# Editing a nanobody against an N-acetylmuramoyl-L-alanine amidase

Target, an N-acetylmuramoyl-L-alanine amidase from Syntrophales (possibly a single domain): MFPSWQKCTVVFFWVLTLCFAGTAGYAQTARHVVVIDAAHGGDDAGVLGVDGAAEKDVTLAVALALQKELSTGGGLEVLLTRNTDRTLSLEERKKFIQKASPALVLSLHANAGFGKIATGFELYYPGFAKARAANKAAPAAGTPDNRHLNDTVKLARLVQKNLDSLFPRQGRGLREAGIPLAEGLAAPVLVMEMGFLTNADGKKKLTSGKTQAEIAAALAKSIRGFF

Starting nanobody, numbered sequentially rather than by an antibody scheme: QVQLQESGGGLVQAGGSLRLSCAASGSIDDISQMGWYRQAPGKQREFVAISNDVGTDYAGSVKGRFTISRDNAKNTVYLQMNSLEPEDTAVYYCNVKYEFQPYWGQGTQVTVSA

Backbone model:
Amino acid sequence: MFPSWQKCTVVFFWVLTLCFAGTAGYAQTARHVVVIDAAHGGDDAGVLGVDGAAEKDVTLAVALALQKELSTGGGLEVLLTRNTDRTLSLEERKKFIQKASPALVLSLHANAGFGKIATGFELYYPGFAKARAANKAAPAAGTPDNRHLNDTVKLARLVQKNLDSLFPRQGRGLREAGIPLAEGLAAPVLVMEMGFLTNADGKKKLTSGKTQAEIAAALAKSIRGFF
Amino acid sequence: QVQLQESGGGLVQAGGSLRLSCAASGSIDDISQMGWYRQAPGKQREFVAISNDVGTDYAGSVKGRFTISRDNAKNTVYLQMNSLEPEDTAVYYCNVKYEFQPYWGQGTQVTVSA
Repeated sequence: MFPSWQKCTVVFFWVLTLCFAGTAGYAQTARHVVVIDAAHGGDDAGVLGVDGAAEKDVTLAVALALQKELSTGGGLEVLLTRNTDRTLSLEERKKFIQKASPALVLSLHANAGFGKIATGFELYYPGFAKARAANKAAPAAGTPDNRHLNDTVKLARLVQKNLDSLFPRQGRGLREAGIPLAEGLAAPVLVMEMGFLTNADGKKKLTSGKTQAEIAAALAKSIRGFF
Repeated sequence: QVQLQESGGGLVQAGGSLRLSCAASGSIDDISQMGWYRQAPGKQREFVAISNDVGTDYAGSVKGRFTISRDNAKNTVYLQMNSLEPEDTAVYYCNVKYEFQPYWGQGTQVTVSA
């Protein structure tokens, strides 16, 4: 599996190409496309938490902040499934991602949780449960591509490390789940539940512009370290 | 796949009561949130009530009049609507979040006459 091409600005691309041709003699320039999926949107609020805080607004805010963080470096083209508050279907998201041919996809979510006291972030990868189902029956259409599982775990470990530094003892682990967004995609997909909107402290943090920027910076560091 | 079947809508006079139900079916053992939204003519769909593992929450306009409850064994959520007002007239939609995706029912009409 080849990594997806990433396109830089015309000016940055020309400068990078000149450096390779003049000094290093590299065979080719590698570019990576990263898709950030801001979950829900429009008339789909997602989880509604304390004081009506909506998942769709948190995922969009962090996605925009993450795109901004990644725009200051080179070698990455960062695309968002949405950059406004609008309704998107699963199929529209999948078509967007397939057209982008990304090296990785990070899907941002926020959770509703146990006992109002549930806190912390969770990471999800597609895989083992779907593979077991396929082994017991005829293969299902849209089974996740197992070739990408190692890349998803690599990204997840970087995210865990950088978020553990930001939020000590708040990591709730890396978990396997059914992830319809990943079905039929030729790209690694990681789902992140950034925290619990049903917890008062979690809601305060996730709706804070300062905390959103800190999460975005940690995610940007993780994505850069992946490549 | 999640399939949602709402029932219980109808016509009722102001001050009256209705009880809505929504059954979720399919291979679903882990639904973390079920809820109700409504859409009045010419308006966007708006939040009414949710039930999740933490508890319940309500829109301010229905708090104290509406009660959401859930039968986890049947993956069914109920909305008891008391002291109905004409402003409660809308199509009521069941919503669940499953495997990181929203699922919606087709809606049930509630009409409250003055």

All structures and all effects of edits described here were predicted by computer, not measured.

## Step 1: Val54Tyr and Phe100Thr

This pair underperformed the starting design in silico. The binder's Val54, in CDR2, had rested against target Gly113, Phe114 and Thr198. Its Phe100, in CDR3, had filled a pocket formed by target His109, Tyr124, Ala177, Ile179, Val191 and Glu193. The variant could not be placed reliably on the target. Threonine may have left that largely hydrophobic pocket underfilled, or tyrosine may have crowded the target's loop.

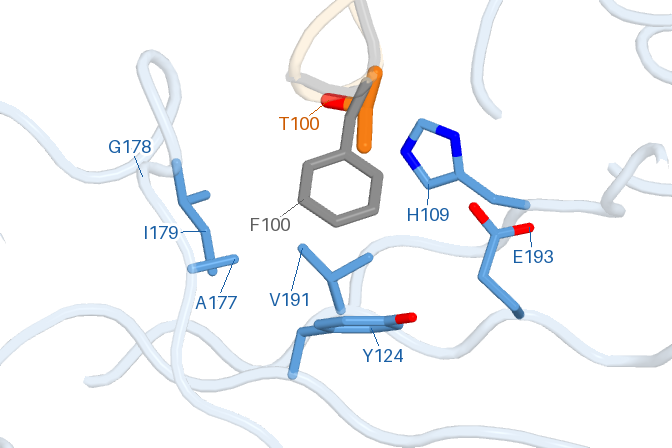
Phe100Thr laid onto the earlier pose near target His109, Tyr124 and Val191, with the old side chain gray, the new one orange and target residues blue. Dashes in these pictures mark polar contacts in a single prediction; the text goes by what most predictions agree on, which may be fewer bonds.

## Step 2: Asn52Thr and Phe100Met

The variant underperformed the incumbent, still the starting design, in silico. Binder Asn52, in CDR2, had only grazed target Ala112 and Thr198. Methionine kept position 100 hydrophobic but lacked the flat, rigid ring that had filled the pocket. The new binding geometry was uncertain, and either edit could have been responsible.

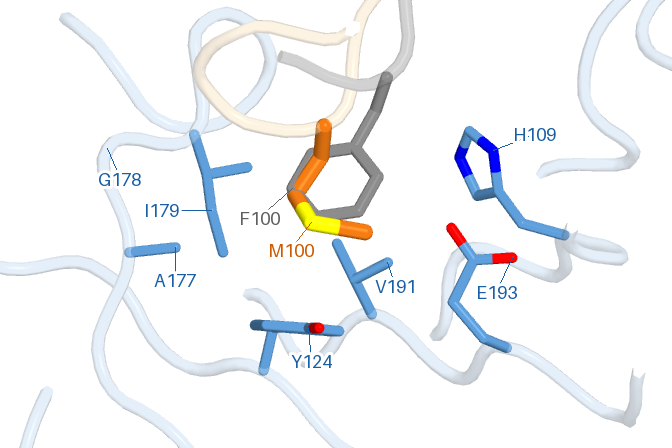
Phe100Met among target His109, Tyr124, Ile179 and Val191.

## Step 3: Asn52Gly and Glu99Asp

In silico, these edits also underperformed. Binder Glu99, in CDR3, had lain against target Gly178 and Pro180; aspartate kept its charge but shortened its reach, while glycine removed the side chain at 52. No dependable model of the complex emerged to show which loss mattered.

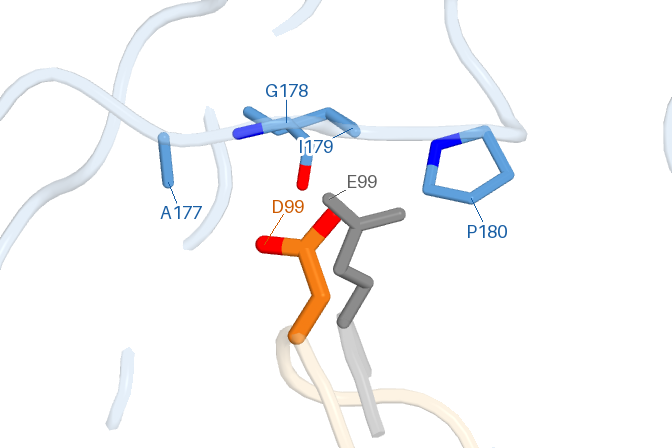
Glu99Asp laid onto the earlier pose beside target Gly178 and Pro180.

## Step 4: Asn52Met

On its own, this edit underperformed in silico. The binder's position became uncertain, which asparagine's faint contacts with target Ala112 and Thr198 did little to explain. Its compact polar amide may have suited the space or supported CDR2's shape in a way methionine could not.

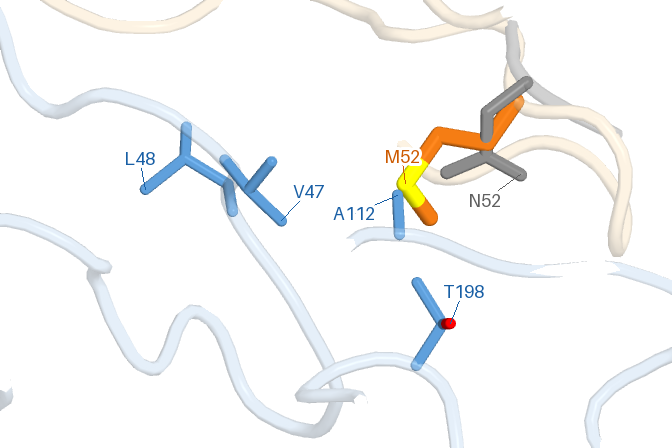
Asn52Met laid onto the earlier pose near target Leu48, Ala112 and Thr198.

## Step 5: Ile50Met and Phe100Met

The double methionine variant underperformed the incumbent in silico. Binder Ile50, in CDR2, had made a hydrophobic contact with target Leu48. Both edits traded a well-defined shape for a flexible chain, and the complex was no longer predicted with confidence. Phe100Met, shared with step 2, was a plausible but unproven cause.

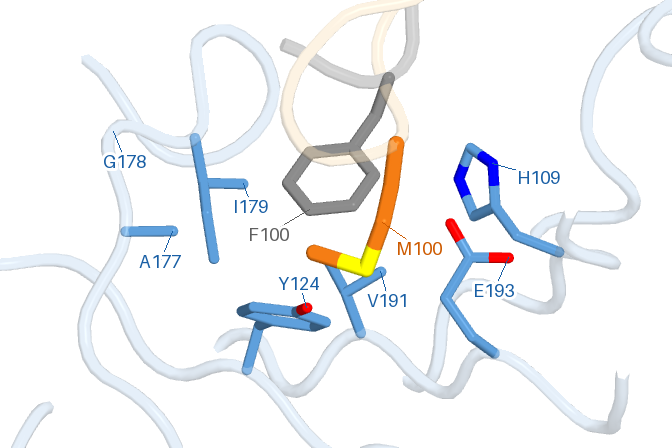
Phe100Met in the pocket lined by target His109, Tyr124, Ala177 and Glu193.

## Step 6: Val54Gly and Pro102Ala

Together these edits outperformed the starting design in silico, and the variant became the incumbent. Where valine had pressed against target Gly113, Phe114 and Thr198, binder Gly54 only brushed Gly113, Lys116 and Thr198. In CDR3, Pro102's contact with target Asp44 gave way to alanine's light touch on His40 and Asp44. Looser contacts did not explain the gain. Both edits allow more backbone freedom, so either may have let its loop settle more comfortably.

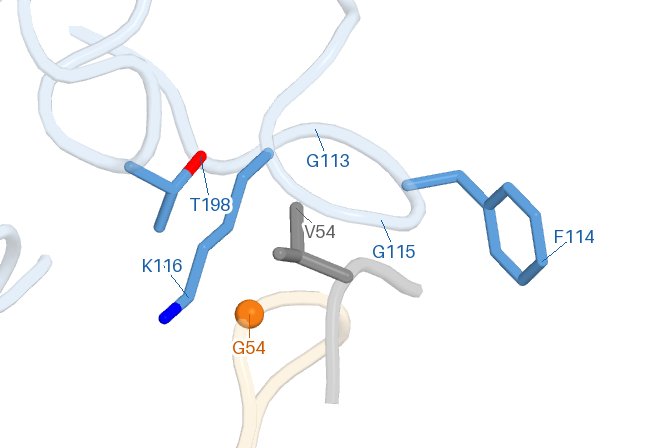
Val54Gly beside target Gly113, Phe114, Lys116 and Thr198.

## Step 7: Tyr98Arg and Glu99Arg

The arginine pair underperformed the new incumbent in silico. Binder Tyr98 had no consistent contact with the target, whereas Glu99 had touched target Gly178 and Pro180. The variant's placement was unreliable. Reversing the charge near target Lys130 may have caused repulsion, or losing the tyrosine may have unsettled CDR3.

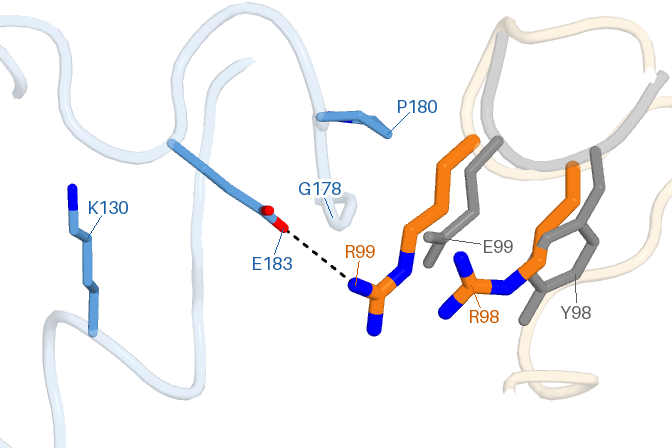
Tyr98Arg and Glu99Arg near target Lys130, Gly178, Pro180 and Glu183.

## Step 8: Ile50Arg and Glu99Asp

This combination underperformed by a wide margin in silico. Arginine put a long, charged side chain where isoleucine had met the target's nonpolar Leu48, and aspartate again shortened the residue beside target Gly178 and Pro180. Either could have accounted for the poorly defined complex.

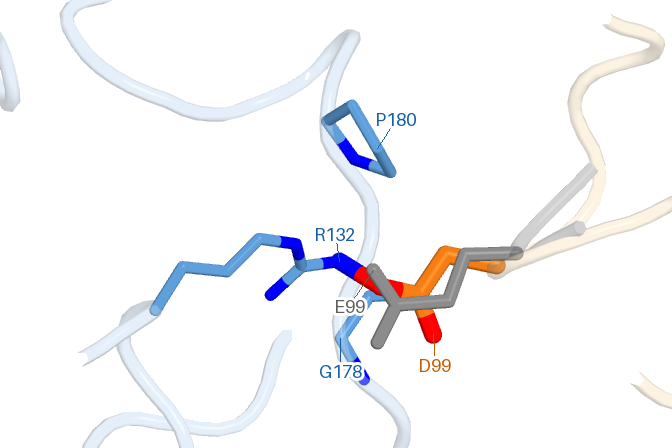
Glu99Asp near target Arg132, Gly178 and Pro180.

## Step 9: Phe100Tyr

With this edit alone, the design greatly underperformed in silico. Tyrosine adds just a hydroxyl to the ring that had nestled among target His109, Tyr124, Ala177, Ile179, Val191 and Glu193, yet no trustworthy pose remained. The pocket probably fitted phenylalanine closely, with no room or suitable partner for the extra polar group.

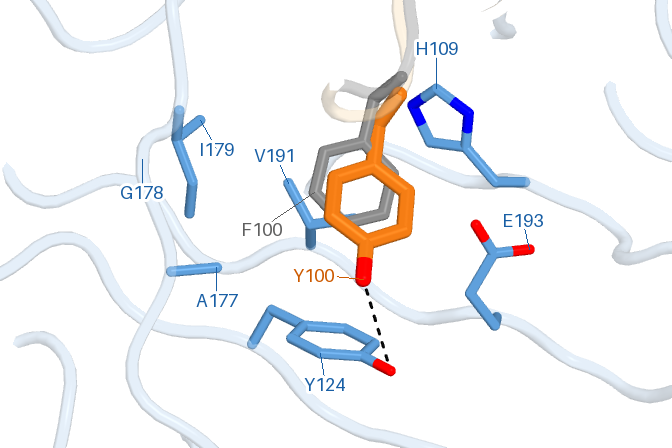
Phe100Tyr among target His109, Tyr124, Val191 and Glu193.

## Step 10: Asn52Leu and Gln101Asn

The variant fell far short of the incumbent, underperforming in silico. Binder Asn52 had rested on target Ala112, and Gln101, in CDR3, against target Leu90 and Pro180. Leucine roughly preserved size but removed polarity, while asparagine at 101 preserved the amide but lost length. The resulting model was too uncertain to separate these effects.

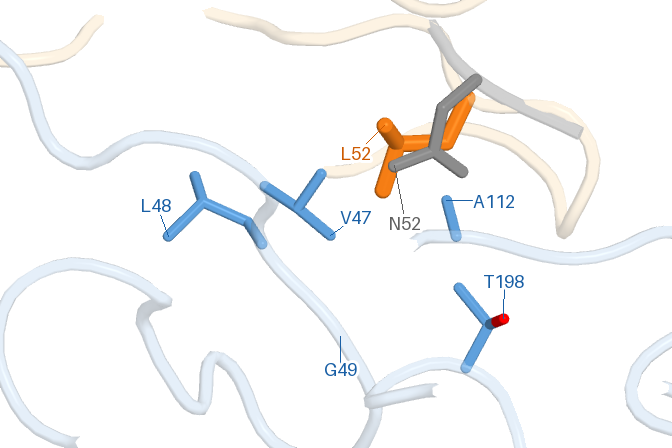
Asn52Leu laid onto the earlier pose near target Val47, Leu48, Ala112 and Thr198.

## Step 11: Gly54Phe and Phe100Trp

These edits underperformed heavily in silico, leaving the binder's orientation unresolved. Phenylalanine added a ring where glycine had skimmed target Gly113, Lys116 and Thr198, and tryptophan enlarged the ring in the pocket. Crowding at either site was plausible.

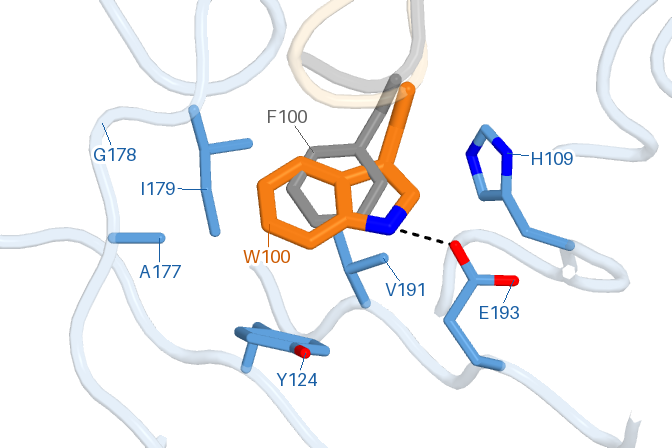
Phe100Trp among target His109, Tyr124, Ile179 and Val191.

## Step 12: Asp53Gly

This single edit outperformed the incumbent by a large margin in silico and was carried forward. Binder Asp53, in CDR2, had made only glancing contact with target Gly113, Phe114 and Gly115. Glycine instead formed a backbone-to-backbone hydrogen bond with target Gly113. In CDR1, binder Asp30 gained contact with target Phe114, and binder Gln33 with target Val47. Removing the charged side chain probably let the backbones approach and the neighbouring loop seat itself.

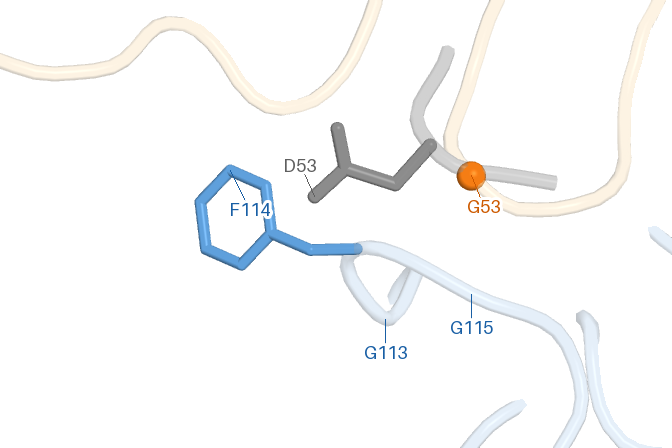
Asp53Gly beside target Gly113, Phe114 and Gly115.

## Step 13: Asn52Phe and Gln101Leu

In silico, the pair markedly underperformed. In the updated incumbent, Asn52 touched target Ala112 and hydrogen-bonded to the backbone of target Leu48, a bond phenylalanine's side chain cannot make. Leucine also removed the amide from binder position 101, beside target Pro180. No reliable arrangement was found, and the lost hydrogen bond was one possible reason.

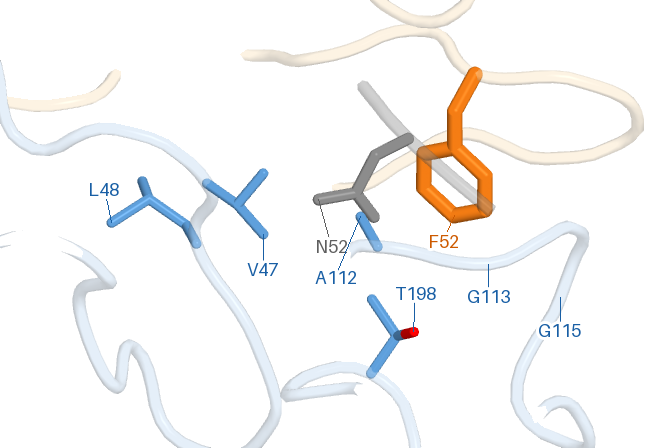
Asn52Phe near target Val47, Leu48, Ala112 and Thr198.

## Step 14: Ile50Ser and Ala102Ser

The serine variant outperformed the incumbent in silico and replaced it. Binder Ser102 hydrogen-bonded to target His40 and Asp44, which alanine had only grazed. Ser50 kept just a trace of isoleucine's contact with target Leu48, while the binder's framework Tyr37 gained a hydrogen bond to the backbone of target Ala45. The new polar contacts may have outweighed the lost packing, though neither edit was tested alone.

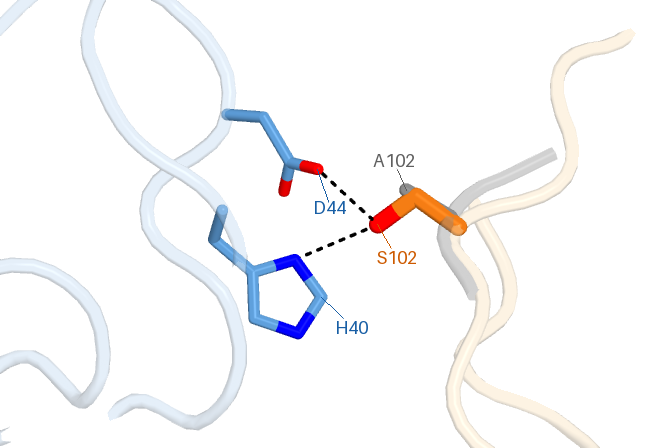
Ala102Ser beside target His40 and Asp44.

## Step 15: Asn52Lys and Phe100Leu

This variant sharply underperformed in silico. Long, charged lysine replaced the asparagine that had bonded to target Leu48's backbone and touched Ala112 and Thr198. Leucine offered the pocket a smaller, nonaromatic filling. Both may have contributed to the lack of a credible pose.

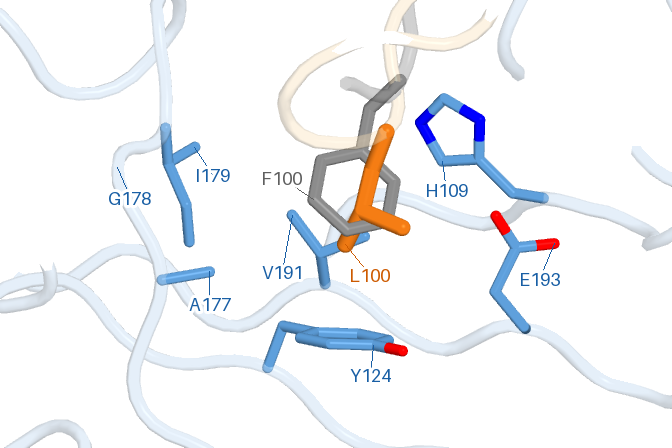
Phe100Leu among target His109, Tyr124, Ile179 and Val191.

## The resulting design

The best design came from step 14. It carried Ile50Ser, Asp53Gly, Val54Gly and Pro102Ser, had a confidently predicted interface, and far outperformed the start in silico.

Final sequence: QVQLQESGGGLVQAGGSLRLSCAASGSIDDISQMGWYRQAPGKQREFVASSNGGGTDYAGSVKGRFTISRDNAKNTVYLQMNSLEPEDTAVYYCNVKYEFQSYWGQGTQVTVSA

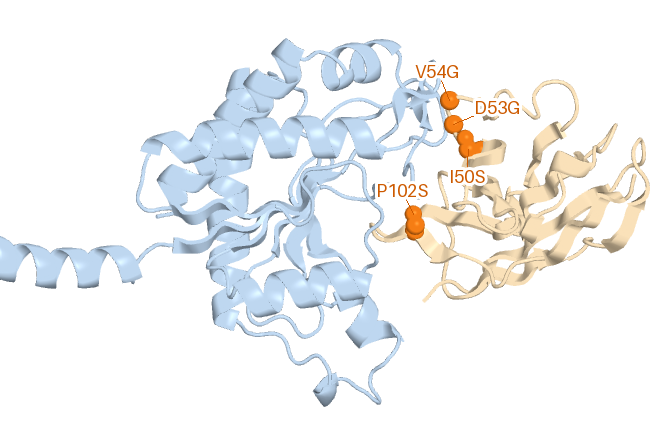
The final complex, with the target pale blue, the binder pale orange and side chains that differ from the start shown as orange spheres.

## What this target wants

The predictions favor phenylalanine at binder position 100, in the pocket around target Tyr124, Ile179 and Val191, and asparagine at 52, bonded to target Leu48's backbone. Every variant replacing either underperformed, although only Phe100Tyr and Asn52Met were tested alone.

They also favor small residues nearby. Glycine at binder position 53, against target Gly113, had the clearest support. Glycine at 54, serine at 50 and serine at 102, whose hydroxyl met target His40 and Asp44, each arrived in paired edits.

Charge pairing supported the final model: binder Arg45 with target Asp43, binder Lys97 with target Glu55 and Glu193, and binder Glu99 with target Lys130. Binder Gln101 lay against target Leu90 and Pro180, while the polar Ser32, Gln33 and Tyr37 bonded to target backbone. Most of these positions were never varied.

The predictions argue against altering binder positions 52 or 100 and, more tentatively, against long or bulky side chains at 50 and 54, shortening 99 or 101, and reversing the charge at 99.